Target, thioredoxin-2 from Drosophila yakuba: MVYQIKDKADLNGQLTKASGKLVVLDFFATWCGPCKMISPKLAELSTQYADTVVVLKVDVDECEDIAMEYNISSMPTFVFLKNGVKVEEFAGANAQRLEDVIKANI

Starting nanobody, numbered sequentially along the chain: QLQLVETGGGLVKPGGSLRLSCVVSGFNISIYIMAWVRQAPGKELEWVSSIIAFDGKIYYEDSVKGRFTISTDNAKNTLYLQMSSLKPEDTAVYYCARLKGDSYYDVDGITHWGQGTQVTVSS

Structure prediction before any mutation:
């Protein structure tokens, strides 16, 4: 399922809970049109791959320290982590690429 | 440690020009709504201009359209306001600000702002 990160400590806890799964970090803002457009597809994928994927949303207005740490310069940006290590990152509301990267890393 | 530092204000005659700069540290301006706001002596804070960094849309308050230009240099993490054809009613302290939400003109949405730079337009 999709979970919205509250702060850095929350992110660290969720990453620990997701050990062995692919983590998809979705950096977004509530005013970002492309972020809103891809959100239903991301929710669908999180349900479809629930056994192997954890989706964590990061609101850049609320979690600016996390956005700075990940050097986010465009939205939406998807960062893919496995056991705390980044395996892929891309920007833009590309639903096909989002699904392709998930499939390649589960 | 977040900082927004405005520079470039000063005294200028009517019809003159100034360029304001705002150097930002602690967050990347390229993913936020950035704005210039101003406050004249004894008046409420007034929205001047915004730039929505991710799609490049730019908005101006009606009284400054055609005279002011907002822009960014993302590599320097810097916001600019080029002001021309300045009028005495433009006299104010100008602040660089970051806005939250989808209201690019609402000063109640300011989450961060600087110390301001004084612009005085006088004969």
């Amino acid at each position: 399922m999709v979970y919205q990160i509250k702060d850095k400590a929350d992110l660290n806890g969720q990453l620990t809970k997701a050990s062995g799964k692919l983590v998809v970090l979705d950096f977004f803002a509530t005013w970002c049109g492309p972020c809103k457009m891809i959100s239903p597809k991301l929710a669908e994928l999180s349900t479809q791959y629930a056994d192997t994927v954890v989706v964590l949303k990061v609101d850049v207005d609320e979690c600016e320290d996390i956005a700075m740490e990940y050097n986010i310069s465009s939205m939406p940006t998807f960062v893919f982590l496995k056991n705390g290590v980044k395996v892929e990152e891309f920007a833009g509301a590309n639903a096909q690429r989002l699904e392709d990267v998930i499939k390649a890393n589960i | 440690q977040l900082q927004l530092v405005e520079t470039g204000g000063g005294l200028v005659k009517p019809g003159g020009s100034l360029r304001l700069s705002c150097v930002v540290s602690g967050f990347n301006i390229s993913i936020y709504i950035m704005a210039w706001v101003r406050q004249a002596p004894g008046k409420e804070l007034e929205w001047v201009s915004s730039i929505i960094a991710f799609d490049g849309k730019i908005y101006y308050e009606d009284s400054v359209k055609g005279r002011f230009t907002i822009s960014t240099d993302n590599a320097k993490n810097t916001l600019y306001l080029q002001m021309s054809s300045l009028k005495p009613e433009d006299t104010a302290v100008y602040y660089c600000a970051r806005l939250k939400g989808d209201s690019y003109y609402d000063v109640d949405g300011i989450t961060h702002w600087g110390q301001g730079t004084q612009v005085t337009v006088s004969s």

All structures and effects on binding were computed from a model's assessment of the interface, not measured.

The first mutant made the CDR2 swap F54→I, where the phenylalanine had rested against target W31, C32 and P34. No real change in stability was predicted, so the starting design remained the running best. The isoleucine lay against target S74 and M75 instead, and this packing may have made up for what was lost.

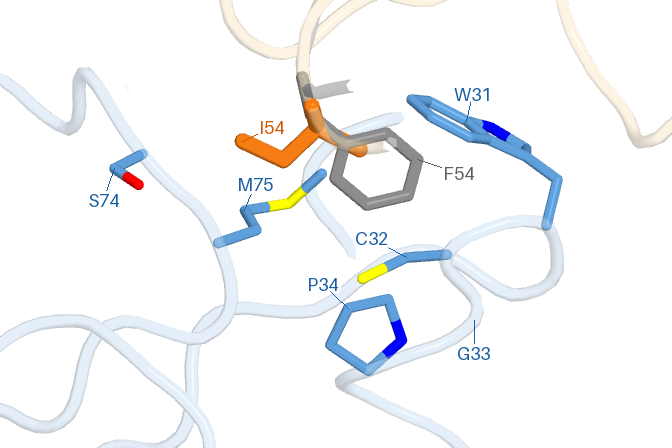
F54→I, with the old side chain in gray, the new one in orange, and target W31, C32, G33, P34, S74 and M75 in blue. Throughout, dashed lines are the polar contacts of just the one model drawn; a bond that most other predictions lack is treated as absent in the text.

In CDR1, I33→V shortened a side chain that leaned on target W31. This was a probable loss in the prediction and was not kept. The model could not place the binder reliably, leaving weaker packing on W31 as only a possible cause.

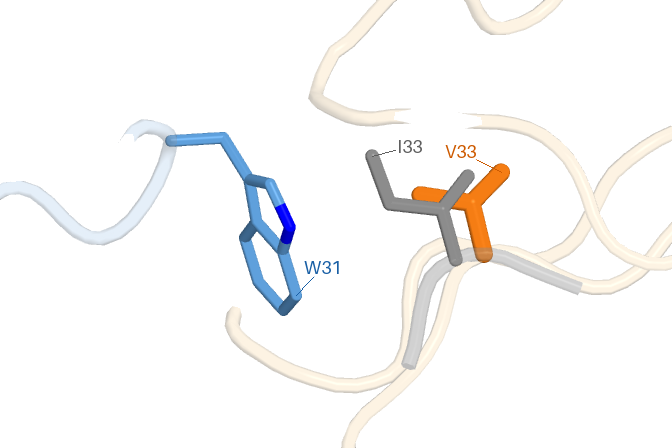
I33→V beside target W31.

I52→M changed a CDR2 residue that also lay against target W31. The swap was predicted to destabilize the complex and was dropped. No dependable pose emerged; perhaps flexible methionine supported this spot less well than a branched side chain.

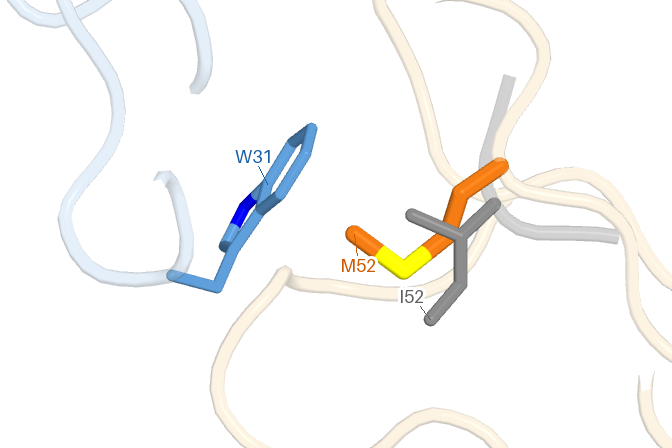
I52→M beside target W31.

I31→L altered the branching of a CDR1 side chain nestled among target V60, I72, S73 and S74. Predicted stability was about the same, and I31 stayed. The mutant's placement was uncertain, so contacts could not explain the result.

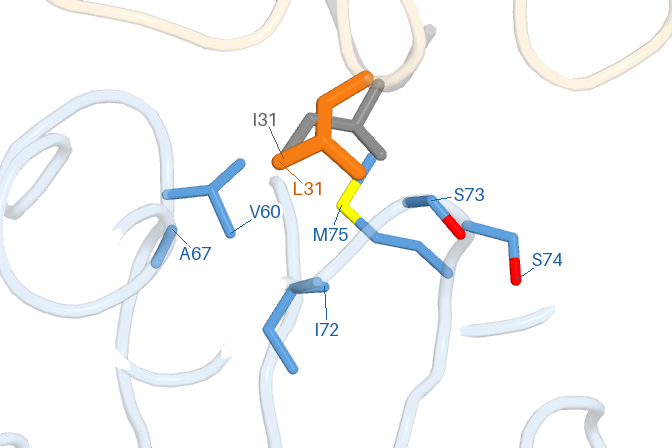
I31→L among target V60, I72, S73 and S74.

Next came S30→N in CDR1, where serine had hydrogen-bonded to the backbone of target S73. The predicted gain was large, and this mutant became the running best. Asparagine kept that bond, while binder F54 picked up contact with target M75. The longer side chain may have let the loops settle more favorably, though the contacts only partly explained so large an effect.

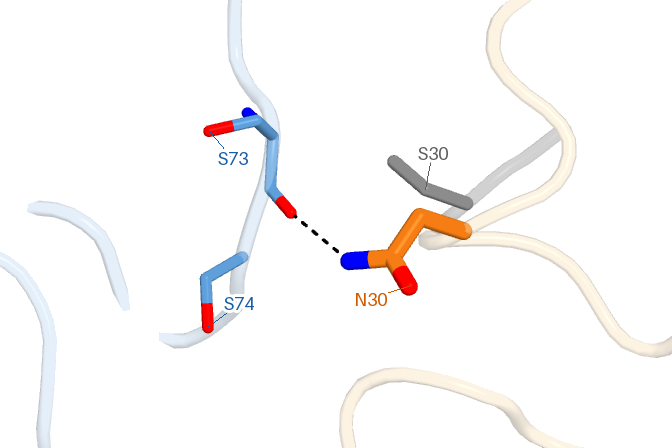
S30→N near target S73 and S74.

D55→L replaced a CDR2 aspartate that only grazed target P34. It was predicted to stabilize the complex and joined N30 in the running best. Leucine packed against P34, whose nonpolar ring probably suited a hydrocarbon neighbor better than a charged one. Elsewhere, binder N28 regained a hydrogen bond to the backbone of target I72, F54 reached target S74, and R98 formed a salt bridge with target D61.

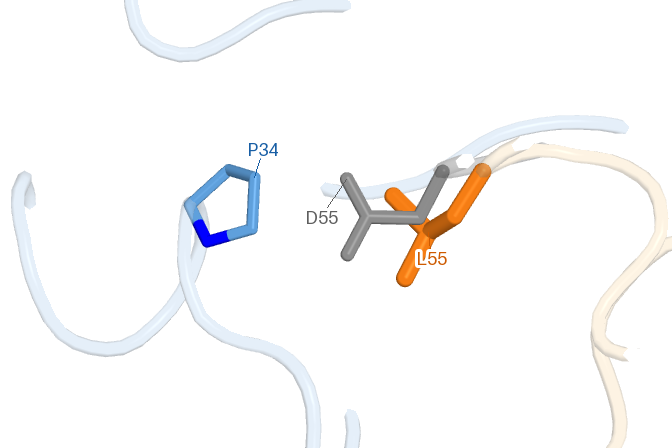
D55→L next to target P34.

L55→G removed the side chain that now covered target P34. A large predicted loss followed, and leucine was retained. The binder had no well-defined placement, possibly because glycine both gave up the packing and loosened CDR2.

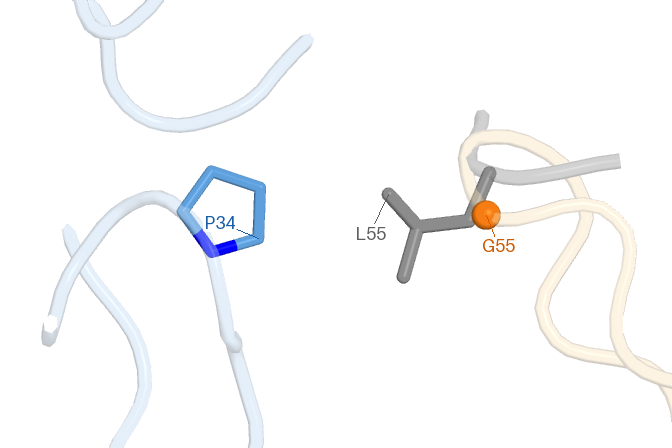
L55→G next to target P34.

One mutant combined Y32→R and I33→V in CDR1, I52→L in CDR2 and V107→L in CDR3. The tyrosine had lain against target V60 and D61 and hydrogen-bonded to the V60 backbone. Both isoleucines had touched target W31, while V107 had no lasting contact. Together the swaps were predicted to stabilize the complex, and all four entered the running best.

R32 preserved the interactions with target V60 and added salt bridges to target D61 and E64. Binder L52 only brushed target W31, and V33 and L107 made no consistent contact. Binder N28 and N30 gained packing on target S73, as did I31 on target M75, while N28 and I31 let go of target I72 and R98 lost its bridge to target D61. A positive charge beside the acidic pair was a plausible source of the gain, but no swap was tested alone in this background.

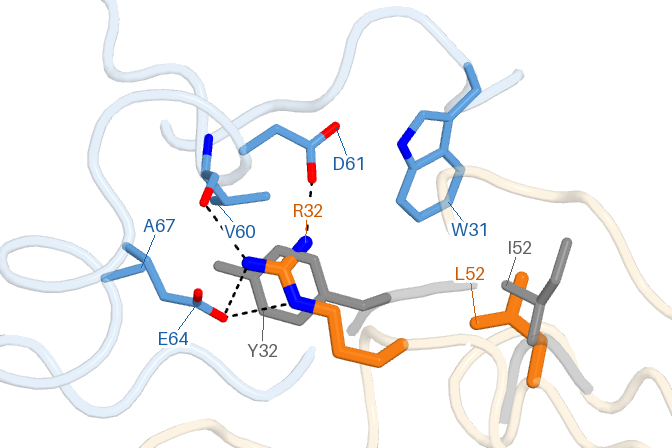
Y32→R and I52→L with target W31, V60, D61 and E64.

F54→H put a more polar ring where phenylalanine had been lying against target W31, S74 and M75. The swap was predicted to destabilize the complex greatly and was discarded. Histidine still met S74 and M75 and hydrogen-bonded to the M75 backbone, but no longer reached W31. Isoleucine had also lost W31 at little cost, albeit in the starting design, so burying a polar group may have been the greater problem.

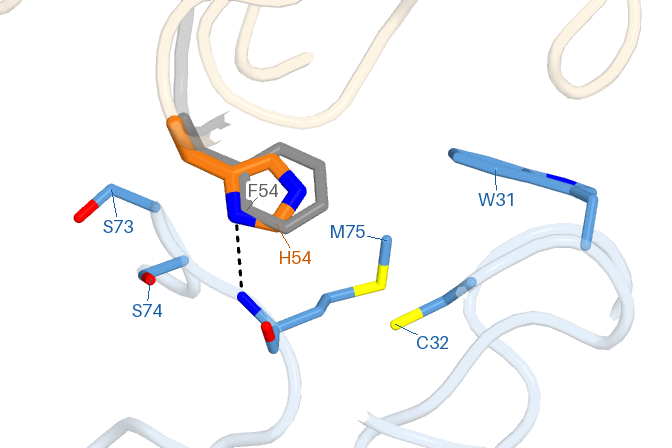
F54→H near target W31, S74 and M75.

L55→A trimmed the leucine on target P34 to a methyl group. The result was a predicted loss, and the running best stood. Alanine made no persistent contact, which suggested that the packing on P34 had been useful. New hydrogen bonds from binder N28 to target N71 and I72, and packing of binder I31 on I72, apparently did not compensate.

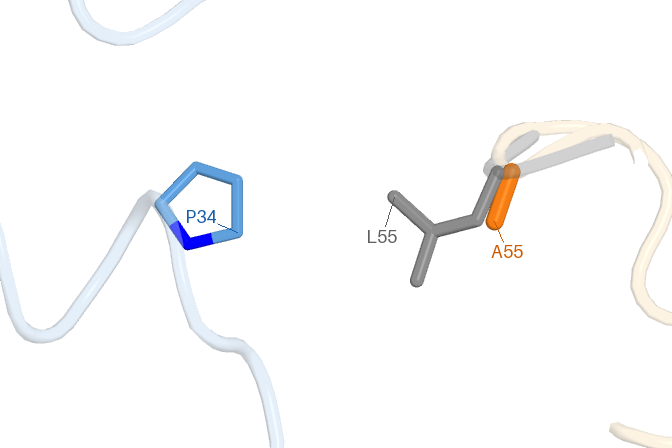
L55→A next to target P34.

Another mutant carried R32→Y, L55→A, K57→N and Y104→F. The arginine had engaged target V60, D61 and E64, and the leucine target P34; K57 in CDR2 and Y104 in CDR3 had no regular partners. The prediction was a large loss, and none of the swaps was kept. Tyrosine held on to V60 without the salt bridges, alanine left P34, and N57 and F104 stayed out of steady contact. Since the loss exceeded that of L55→A alone, the missing charge probably contributed, though the other swaps could not be excluded.

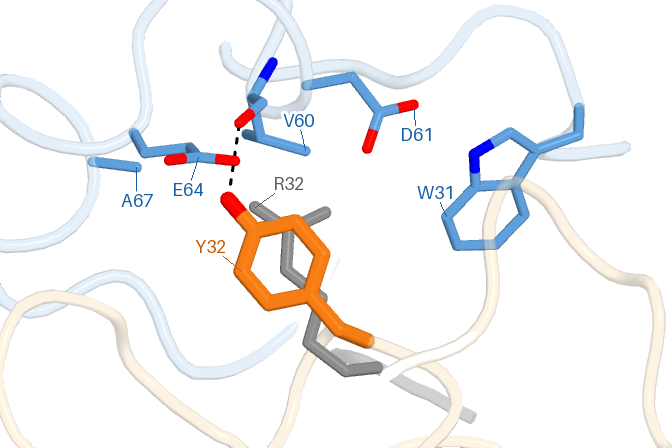
R32→Y facing target V60, D61 and E64.

N30→F, A53→N, F54→G and G101→K spanned all three CDRs. N30 had bonded to and packed against target S73, and F54 had touched target W31, S74 and M75. Binder G101 had merely skimmed W31, and A53 had no stable partner. This combination was predicted to destabilize the complex severely and was set aside. The model found no reliable arrangement. Removing both the hydrogen-bonding amide and the ring at 54 was a likely cause, but the effects could not be separated.

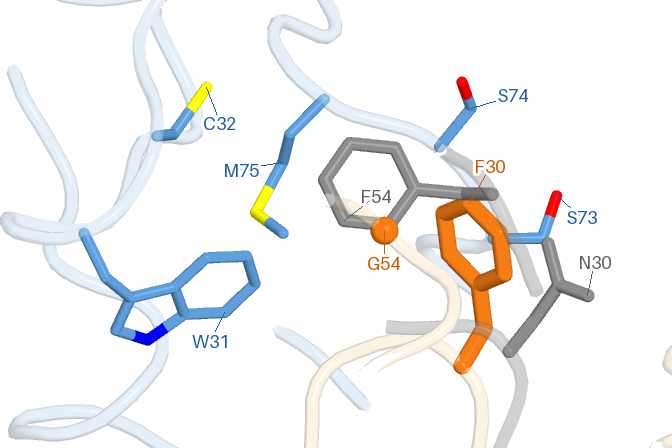
F54→G and N30→F with target W31, S73, S74 and M75.

N28→Y in CDR1 came with R98→K, G101→L and D102→Y in CDR3. N28 had rested on target S73, R98 had formed a salt bridge with target E64, and D102 had leaned on target W31, which G101 only grazed. A large loss was predicted, leaving the running best unchanged. The pose was too uncertain to give new contacts. Bulkier side chains may have crowded the interface, or lysine may have reached E64 less well.

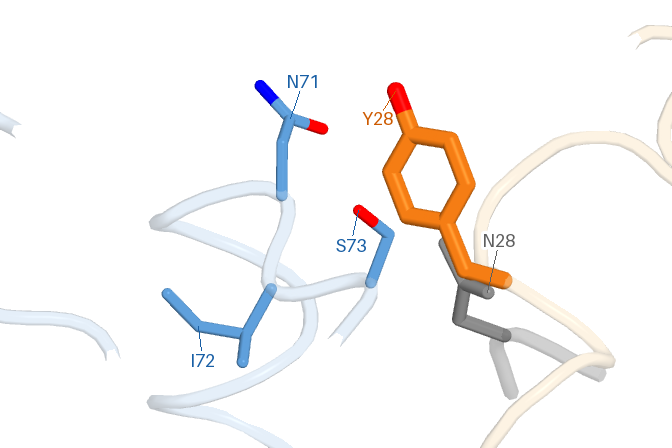
N28→Y near target N71, I72 and S73.

K57→D in CDR2 was combined with S103→T, Y104→F and G109→A in CDR3, all at positions without sustained target contact. The mutant was predicted to be roughly neutral and was not adopted. The new residues did not engage the target either, which probably explained the tolerance, although binder N28 gained packing on target I72 and R32 lost its packing on target V60.

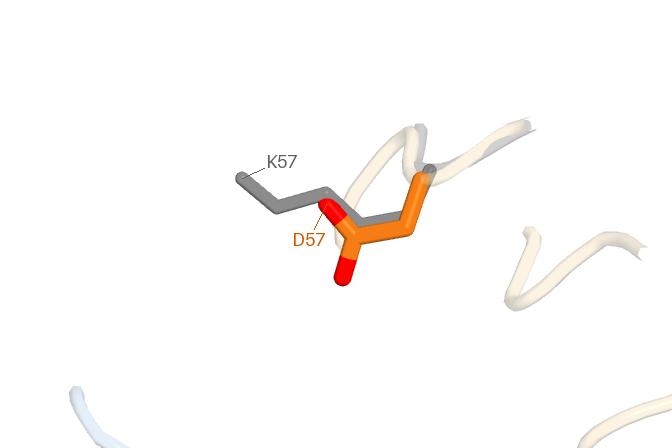
K57→D, with no target residue close enough to be drawn.

I31→H changed the CDR1 residue seated against target V60, S73, S74 and M75. It brought a large predicted loss, and isoleucine was kept. The binder could not be placed with confidence. Because leucine had been about neutral in the starting design, this site seemed to prefer an aliphatic side chain to a polar ring.

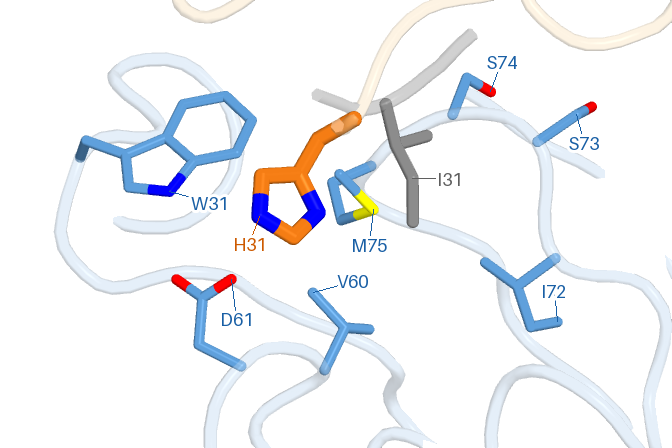
I31→H among target V60, S73, S74 and M75.

I29→V in CDR1 was tried with L55→A, K57→D and G109→A. Of the original residues, only L55 had a steady partner, target P34. Predicted stability hardly moved, and the running best was retained. None of the new residues held a target contact, and binder I31 gained packing on target I72, while N30 lost its bond to target S73 and R32 its packing on target V60. These contacts did not explain why L55→A was tolerated here when it had been a predicted loss alone.

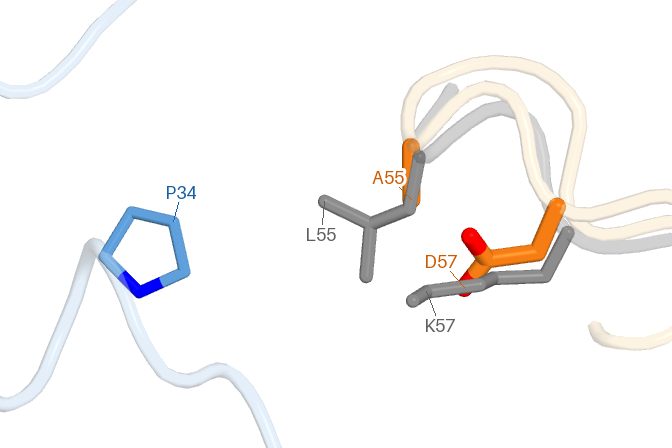
L55→A and K57→D with target P34.

The overall best design carried S30→N, Y32→R, I33→V, I52→L, D55→L and V107→L. It showed a large predicted gain over the start and had a confidently modelled interface.

Final sequence: QLQLVETGGGLVKPGGSLRLSCVVSGFNINIRVMAWVRQAPGKELEWVSSILAFLGKIYYEDSVKGRFTISTDNAKNTLYLQMSSLKPEDTAVYYCARLKGDSYYDLDGITHWGQGTQVTVSS

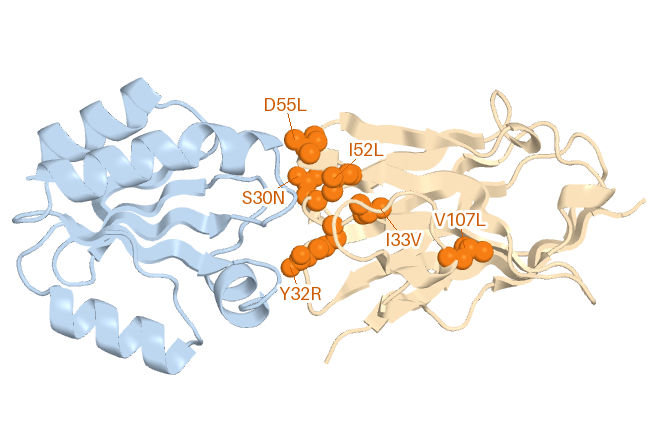
The whole final complex, with the target in pale blue, the binder in pale orange and the side chains that differ from the start as orange spheres.

Against this target, the predictions favored an interface carried mainly by CDR1 and CDR2. In CDR1, that meant asparagine at 30 bonding to the backbone of target S73, an aliphatic residue at 31 against target V60 and S73 to M75, and probably arginine at 32 facing target D61 and E64. In CDR2, they favored a hydrophobic residue at 54, with phenylalanine spanning target W31, S74 and M75, and leucine at 55 over target P34. Binder F27 and R98 on target E64, N28 on target S73 and D102 on target W31 completed the interface, though none was tested alone. The predictions argued against histidine at binder position 31 or 54, methionine at 52, glycine and usually alanine at 55, and the combined swaps that stripped the ring from 54 or added bulk at 28, 101 and 102.